# Shaping a nanobody against an archaeal isochorismatase family protein

The target is a putative isochorismatase family protein from an uncultured archaeon: MKKAIIVADMLNDFVTGRLGSVRAQKIVPNIANLIKKARKQGIPIIYLRDVHTPTDREMKIWGEHAMKGTKGSEIIPELKPESADIVIEKRWYGGFPNTGLPEILKKMGIDTLIFTGVSTDICIQNDVAFAYFSGFDTIVLRDSTASIDEEAHEYALKYMKNIYGTEITTSDRVL

The starting binder is a nanobody of 113 residues: DVQLQASGGGSVQAGGSLRLSCVASQNVSDLSLVGWYRQVPGSQRERVALIYGRPIRYAGSVEGRFTISRDNAKNSIYLQMNNLKPEDSAVYYCRADRTSEYWGQGTQVTVSS

Predicted complex (target, then binder):
């Protein structure tokens, strides 16, 4: 079993900026501690980073966010990628469509993905779905994922557990 | 810090309407999330309506009857409540997020049959 950690959309716009929340801020220390521990064990860290242009379809729903070339699209300083880490830019709710992520994971021999970041009911849930369809085992960390809506967060966790067999656990138990 | 002042509660008969107001100390356009929650004694606060970006989320029990809106010129968040039912009776709290979660002090809504 070979694992990688996904850090999804921990960007300025989604943590403290235009679409940020206290719930997103609260998971930052958990993710920071996890990725530090994972690096010591040689476990790959893969960042998924929203990077949009004004014509992207999401603009009709959310307005401008995580725009290319802006601080809003930058990963927060507390979770800054290191040189060995992988950063995947995406334009959709998930990091699999048209990004090369599945090919990278296959080349690395990764069979299990540990998901952290935001939002549990949007990007995380969609990434888990694509990972499941692509043959990966999935783990979601309830204390390292967040939504602005607590009810939606809990429902998404239950959905992924029941529908995809996703293991739901915590950052202090997963490694 | 964001200060929120909620008002507009009161007593109304079933089928009636009320409009709740929440005045913010900062420009509401700078807030990532604004919303309304409600609480009856002995229960947890439950989400009634939220604006996050452009999307609006409503509790199923109020969908079609309640409308959340914001007015940037007045730094205000509103909840229009139509066709009120006795089970809508609660203390209603406005919420806003920025760097912290901020809550208004609450306004009582009482719906009599």
């Amino acid at each position: 079993m070979k694992k990688a950690i996904i850090v999804a959309d921990m960007l300025n716009d989604f943590v403290t900026g235009r679409l940020g929340s206290v719930r997103a801020q609260k998971i930052v220390p958990n993710i920071a501690n996890l990725i530090k521990k994972a690096r010591k064990q040689g476990i790959p860290i893969i960042y998924l980073r929203d990077v949009h242009t004004p014509t992207d379809r999401e603009m009709k729903i959310w307005g401008e966010h995580a725009m290319k070339g802006t601080k809003g699209s930058e990963i927060i300083p507390e979770l800054k990628p290191e040189s060995a880490d992988i950063v995947i830019e995406k334009r959709w709710y998930g990091g699999f469509p048209n990004t090369g992520l599945p090919e990278i994971l296959k080349k690395m021999g990764i069979d299990t993905l540990i998901f952290t970041g935001v939002s549990t009911d949007i990007c995380i849930q969609n990434d888990v779905a694509f990972a499941y369809f692509s043959g990966f085992d999935t783990i979601v960390l309830r204390d390292s994922t967040a939504s602005i809506d607590e009810e939606a967060h809990e429902y998404a966790l239950k959905y992924m557990k029941n529908i995809y067999g996703t293991e739901i656990t915590t950052s202090d138990r997963v490694l | 810090d964001v200060q929120l002042q909620a008002s507009g509660g009161g007593s109304v008969q079933a089928g009636g309407s009320l409009r709740l107001s929440c005045v913010a100390s900062q420009n509401v356009s700078d807030l990532s999330l604004v919303g309304w929650y409600r609480q009856v004694p002995g229960s947890q606060r439950e989400r009634v309506a939220l604006i996050y970006g452009r999307p609006i989320r409503y509790a199923g029990s109020v969908e079609g009857r309640f409308t959340i809106s914001r007015d940037n010129a007045k730094n205000s968040i509103y909840l229009q409540m139509n066709n009120l039912k006795p089970e809508d009776s609660a203390v209603y709290y406005c919420r806003a997020d920025r760097t912290s979660e901020y809550w208004g002090q609450g306004t009582q809504v009482t719906v009599s049959s």

The site spans three stretches of the target: Thr16 to Gln25, the hydrophobic pair Ile61 and Trp62, and Ile148 with its acidic neighbours Asp149 and Glu151. The target's Asp121 adds another negative charge. Residues are numbered sequentially along each chain, not by an antibody scheme.

All structures and binding effects here are computed, not measured. Each step makes one substitution in the incumbent, the best design so far.

## The CDR2 loop

The binder's Arg54 rests against target Ile61 and hydrogen-bonds to the backbone of Met59 and Lys60. What does p.Arg54Gly do to the strength of the complex? It strengthens it greatly in the prediction, and the variant becomes the incumbent. Gly54 only grazes Ile61 and Trp62, but binder Arg57 now meets target Ile148, and binder Asp97 reaches target Ser21 and Val22. A small, flexible residue may let the whole nanobody settle better.

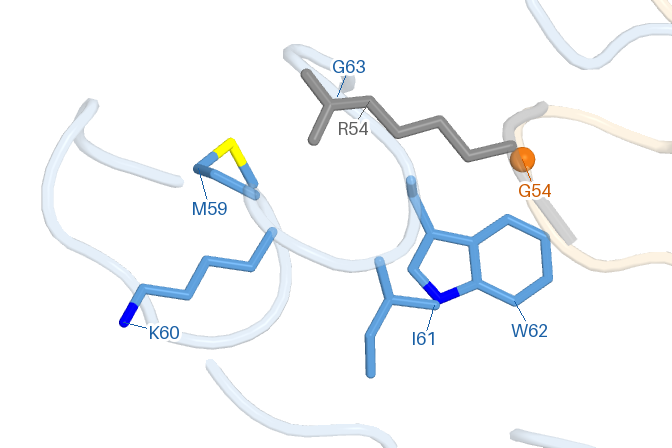
The p.Arg54Gly site, with the old side chain in gray, the new residue in orange and target Met59 to Gly63 in blue. Dashes in these pictures mark polar contacts in a single prediction; some don't hold up in repeat predictions, and the text doesn't count them.

Binder Tyr52 touches target Leu19, Trp62 and Ile148, and hydrogen-bonds to the Leu19 backbone. Is p.Tyr52Arg better, worse or a tie? Far worse, as modelled. Arginine keeps Leu19 and Ile148 but loses Trp62 and the hydrogen bond, and the salt bridge from binder Arg47 to target Glu151 goes too. This hydrophobic patch probably suits a ring better than a charge.

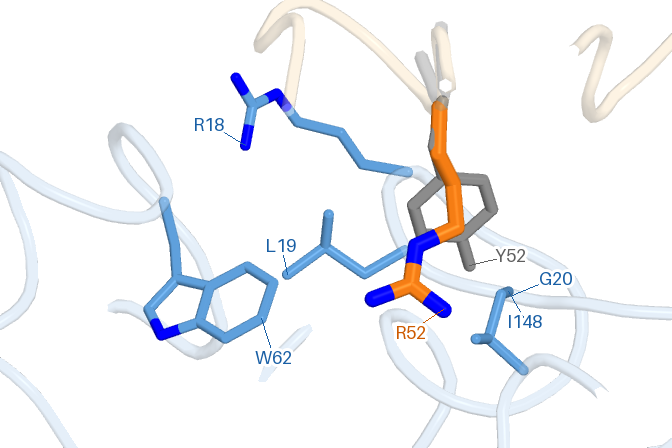
The p.Tyr52Arg site near target Leu19, Trp62 and Ile148, with the old binder laid onto the new pose.

## CDR3 at Val22, CDR2 at Trp62

In CDR3, Asp97 lies against target Ser21 and Val22, with a hydrogen bond to the Val22 backbone. Does p.Asp97Glu improve binding? No, a regression is predicted. Glutamate keeps those contacts and adds a salt bridge to target Arg23, but binder Leu33, Arg98 and Glu101 lose interactions, and binder Arg95 comes near the similarly charged Arg23. The extra length may disturb more than the bridge repays.

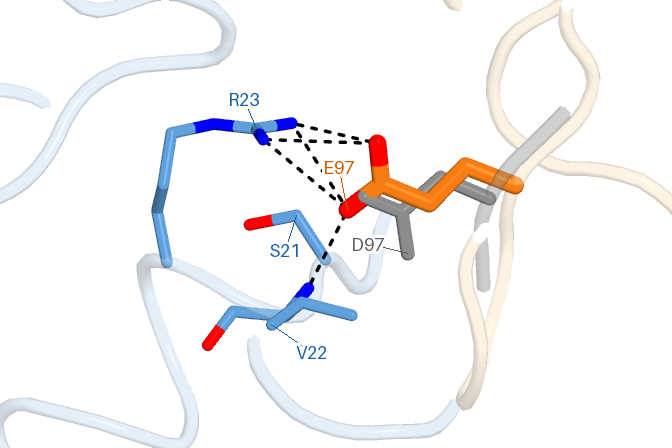
The p.Asp97Glu substitution beside target Ser21, Val22 and Arg23.

Back in CDR2, Gly54 just brushes target Ile61 and Trp62. How does p.Gly54Pro affect the complex? It sharply weakens predicted binding. Proline makes fuller contact with both residues, yet binder Asp97 comes away from target Ser21 and Val22. Arginine and proline both trail glycine, suggesting that this position needs either minimal bulk or backbone freedom.

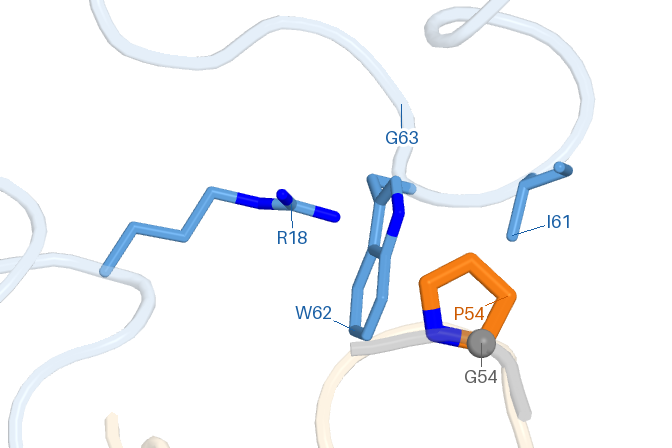
The p.Gly54Pro substitution with target Arg18, Ile61, Trp62 and Gly63.

The ring of binder Tyr52 spans target Leu19, Trp62 and Ile148. Does p.Tyr52Lys come out ahead, behind or level? Far behind, by the computation. No reliable binding arrangement emerges, so there are no new contacts to interpret. A flexible, charged chain is plausibly a poor stand-in for the ring.

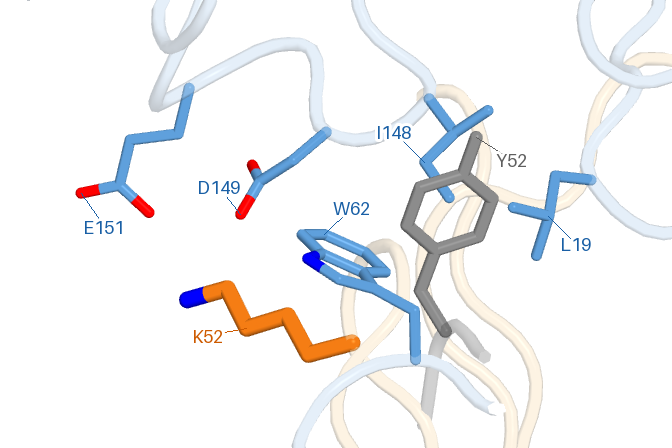
The p.Tyr52Lys site with target Leu19, Trp62, Ile148, Asp149 and Glu151.

## The CDR1 edge

Binder Leu31 has no lasting contact with the target. Is p.Leu31Phe an improvement? Yes, predicted binding improves, and Phe31 joins Gly54 in the incumbent. Phenylalanine makes no lasting contact either. Elsewhere, binder Thr99 gains a backbone hydrogen bond to target Gln25, while binder Arg98 loses one to target Gly17. The contacts do not clearly explain the gain, which may be indirect.

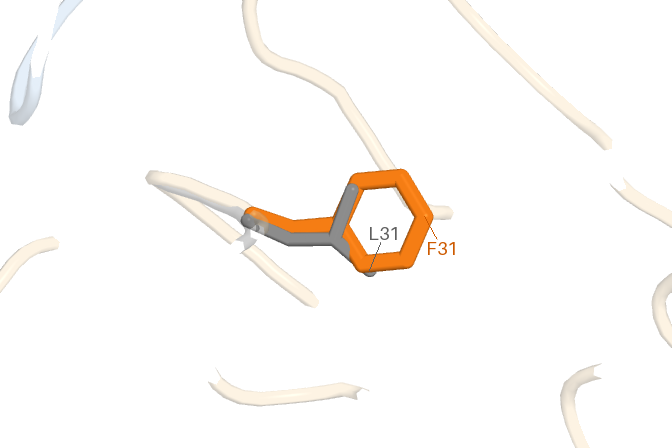
The p.Leu31Phe substitution, with no target residue close enough to draw.

## Charged side chains in CDR3

Binder Asp97 still sits on target Ser21 and Val22. What does p.Asp97Asn do to the complex? It is expected to weaken it considerably. Asparagine holds on to Val22 but leaves Ser21, and the bond from binder Thr99 to target Gln25 disappears. Since glutamate also falls short, both aspartate's charge and its short reach seem to matter.

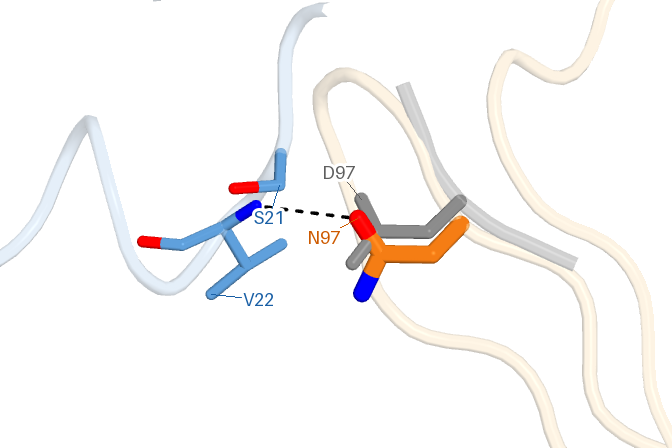
The p.Asp97Asn substitution next to target Ser21 and Val22.

Binder Arg95 hydrogen-bonds to the backbone of target Ile148, while lying near the positive charge of target Arg23. Is p.Arg95Asn a gain, a loss or a tie? A large predicted loss. The nanobody can no longer be placed with confidence. Arginine's reach to Ile148 may be worth more than any repulsion costs.

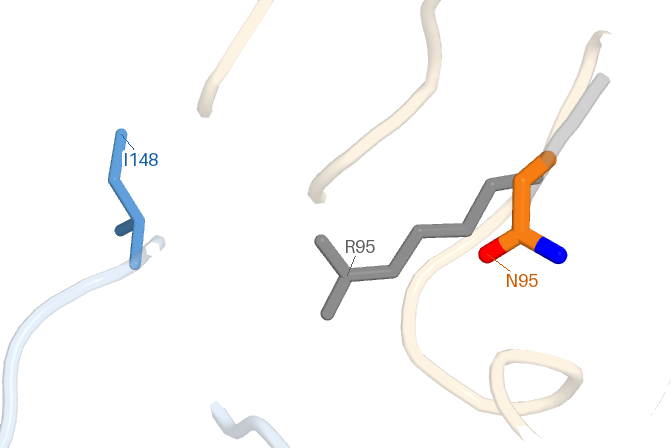
The p.Arg95Asn site with target Ile148.

## The Leu19, Trp62 and Ile148 patch

Binder Tyr52 touches all three of these target residues and bonds to the Leu19 backbone. Does p.Tyr52Val improve on it? No, the computed regression is steep. Valine retains only Ile148, and new links from binder Tyr37 and Arg95 to target Glu150 do not compensate. Hydrophobicity alone seems insufficient: like arginine and lysine, valine lacks tyrosine's broad, hydroxyl-tipped ring.

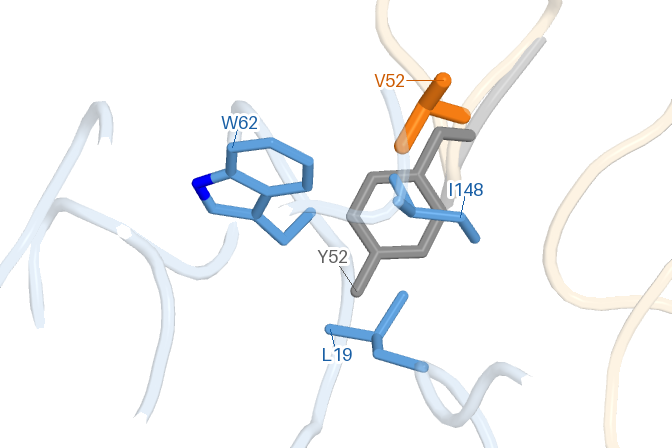
The p.Tyr52Val substitution among target Leu19, Trp62 and Ile148.

## The Thr16 to Gln25 segment

Binder Arg98 lies on target Gly17 and hydrogen-bonds to the Thr16 backbone, while its own backbone bonds to Ser21 and Gln25. What happens to the complex with p.Arg98Ser? It becomes much weaker in the model. Serine scarcely reaches Gln25, and binder Asp97 loses its hold, although binder Glu101 gains a salt bridge to target Arg23. Arginine probably anchors this part of CDR3.

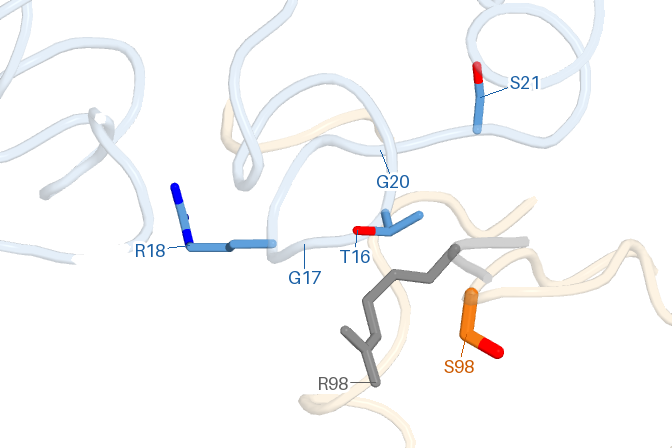
The p.Arg98Ser substitution with target Thr16, Gly17, Arg18, Gly20 and Ser21.

The incumbent thus keeps Arg98 and its links to target Thr16, Gly17, Ser21 and Gln25. Is p.Arg98Leu better, worse or even? Much worse, the prediction says. Leucine finds no stable contact, and binder Asp97 again lets go. Bulk evidently cannot replace arginine's long reach and hydrogen-bonding tip.

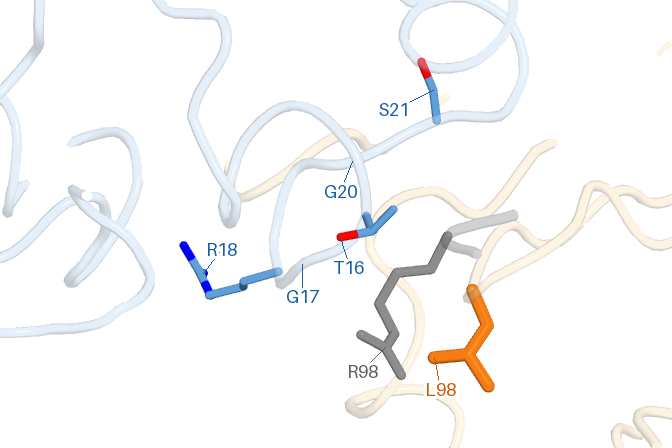
The p.Arg98Leu substitution with target Thr16, Gly17, Arg18, Gly20 and Ser21.

## The CDR2 turn

Binder Gly53 skims target Arg18, Leu19 and Trp62. Does p.Gly53Ala improve binding? No, predicted binding is about the same, and the incumbent keeps glycine. Alanine touches the same residues just as lightly, so there appears to be room for a methyl group but no reward.

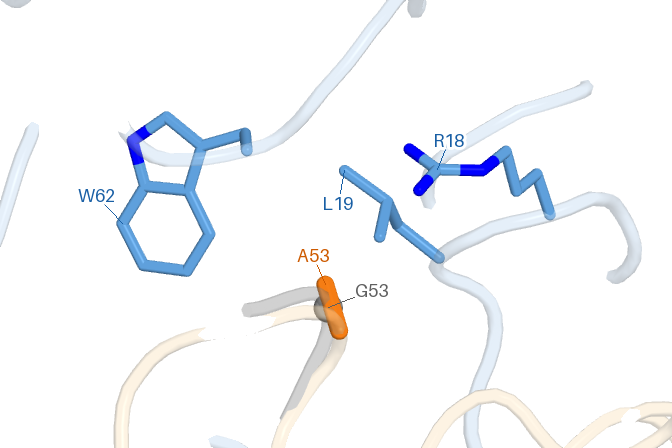
The p.Gly53Ala substitution near target Arg18, Leu19 and Trp62.

Binder Pro55 nestles against target Ile61 and Trp62. How does p.Pro55Arg change the strength of the complex? It weakens the modelled complex. Arginine touches the same pair, so the contacts offer no explanation. Proline's rigidity may help shape the turn.

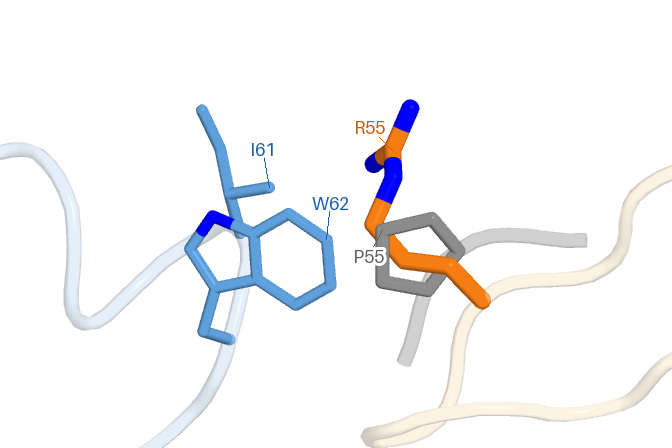
The p.Pro55Arg substitution against target Ile61 and Trp62.

## CDR1 at Ile148, CDR3 at Thr16

Binder Leu33 leans on target Ile148. Does p.Leu33Met win, lose or tie? It wins on predicted binding, and Met33 is carried forward with Phe31 and Gly54. Methionine stays on Ile148, binder Arg47 gains a backbone hydrogen bond to target Glu151, and binder Asp97 loses some contact with target Val22. The unbranched chain may adapt better to the Ile148 surface.

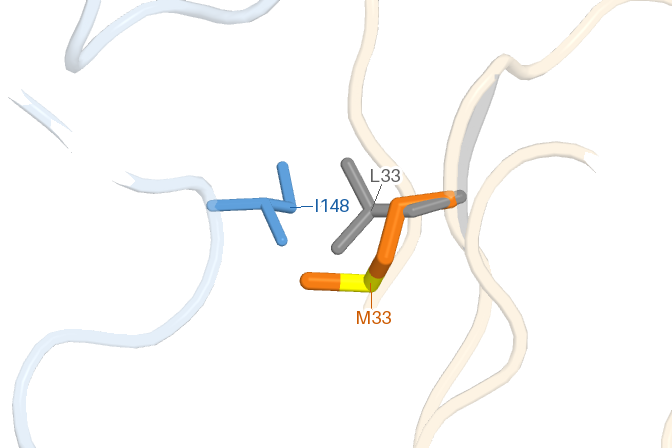
The p.Leu33Met substitution beside target Ile148.

Binder Thr99 touches target Thr16, and its backbone hydrogen-bonds to Gln25. Is p.Thr99Val an improvement? No, computed binding is neither notably better nor worse, so threonine stays. The similarly shaped valine preserves both interactions, suggesting that the hydroxyl contributes little.

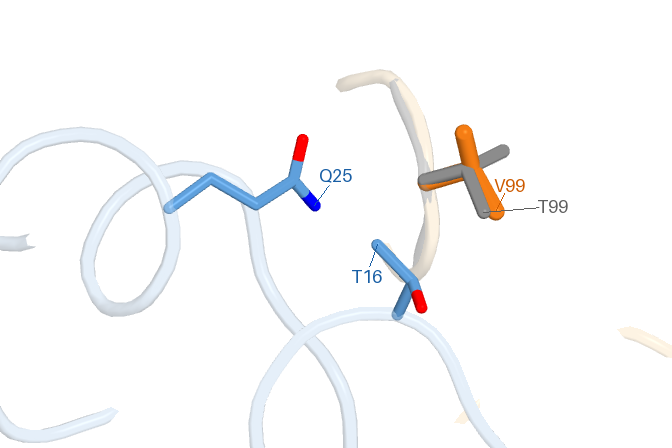
The p.Thr99Val substitution with target Thr16 and Gln25.

## The whole interface

The best design combines p.Leu31Phe, p.Leu33Met and p.Arg54Gly. It is predicted to bind far better than the starting nanobody, with a confidently modelled interface.

Its sequence is: DVQLQASGGGSVQAGGSLRLSCVASQNVSDFSMVGWYRQVPGSQRERVALIYGGPIRYAGSVEGRFTISRDNAKNSIYLQMNNLKPEDSAVYYCRADRTSEYWGQGTQVTVSS

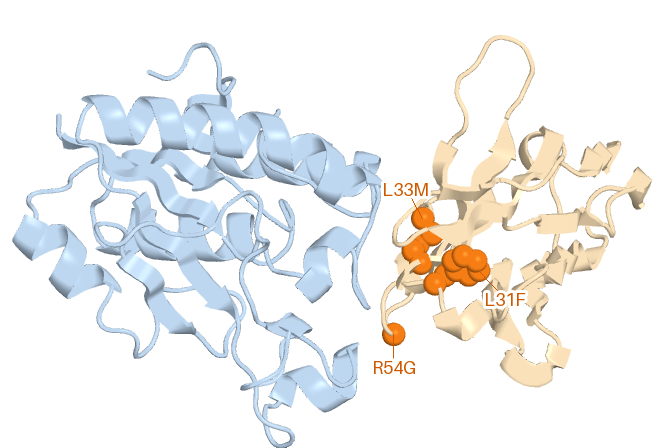
The final complex, with the target in pale blue, the binder in pale orange and the side chains that differ from the start as orange spheres.

The predictions favor a binder with tyrosine at 52, spanning target Leu19, Trp62 and Ile148. In CDR3 they favor the short, acidic Asp97 and the long, basic Arg98 along the target's Thr16 to Gln25 segment, together with Arg95. Binder Arg47 and Arg57 pair with target Asp149, and Arg57 also with Asp121, though neither position is varied here.

Around these anchors, the models prefer glycine at 54, proline at 55, flexible, hydrophobic methionine at 33 and, for less clear reasons, phenylalanine at 31. Alanine at 53 and valine at 99 are tolerated.

The predictions argue against positive charge at 52 or 55, valine at 52, arginine or proline at 54, lengthening or neutralizing Asp97, and shortening Arg95 or Arg98. On this target, they favor keeping CDR3 seated over adding a local contact that unsettles it.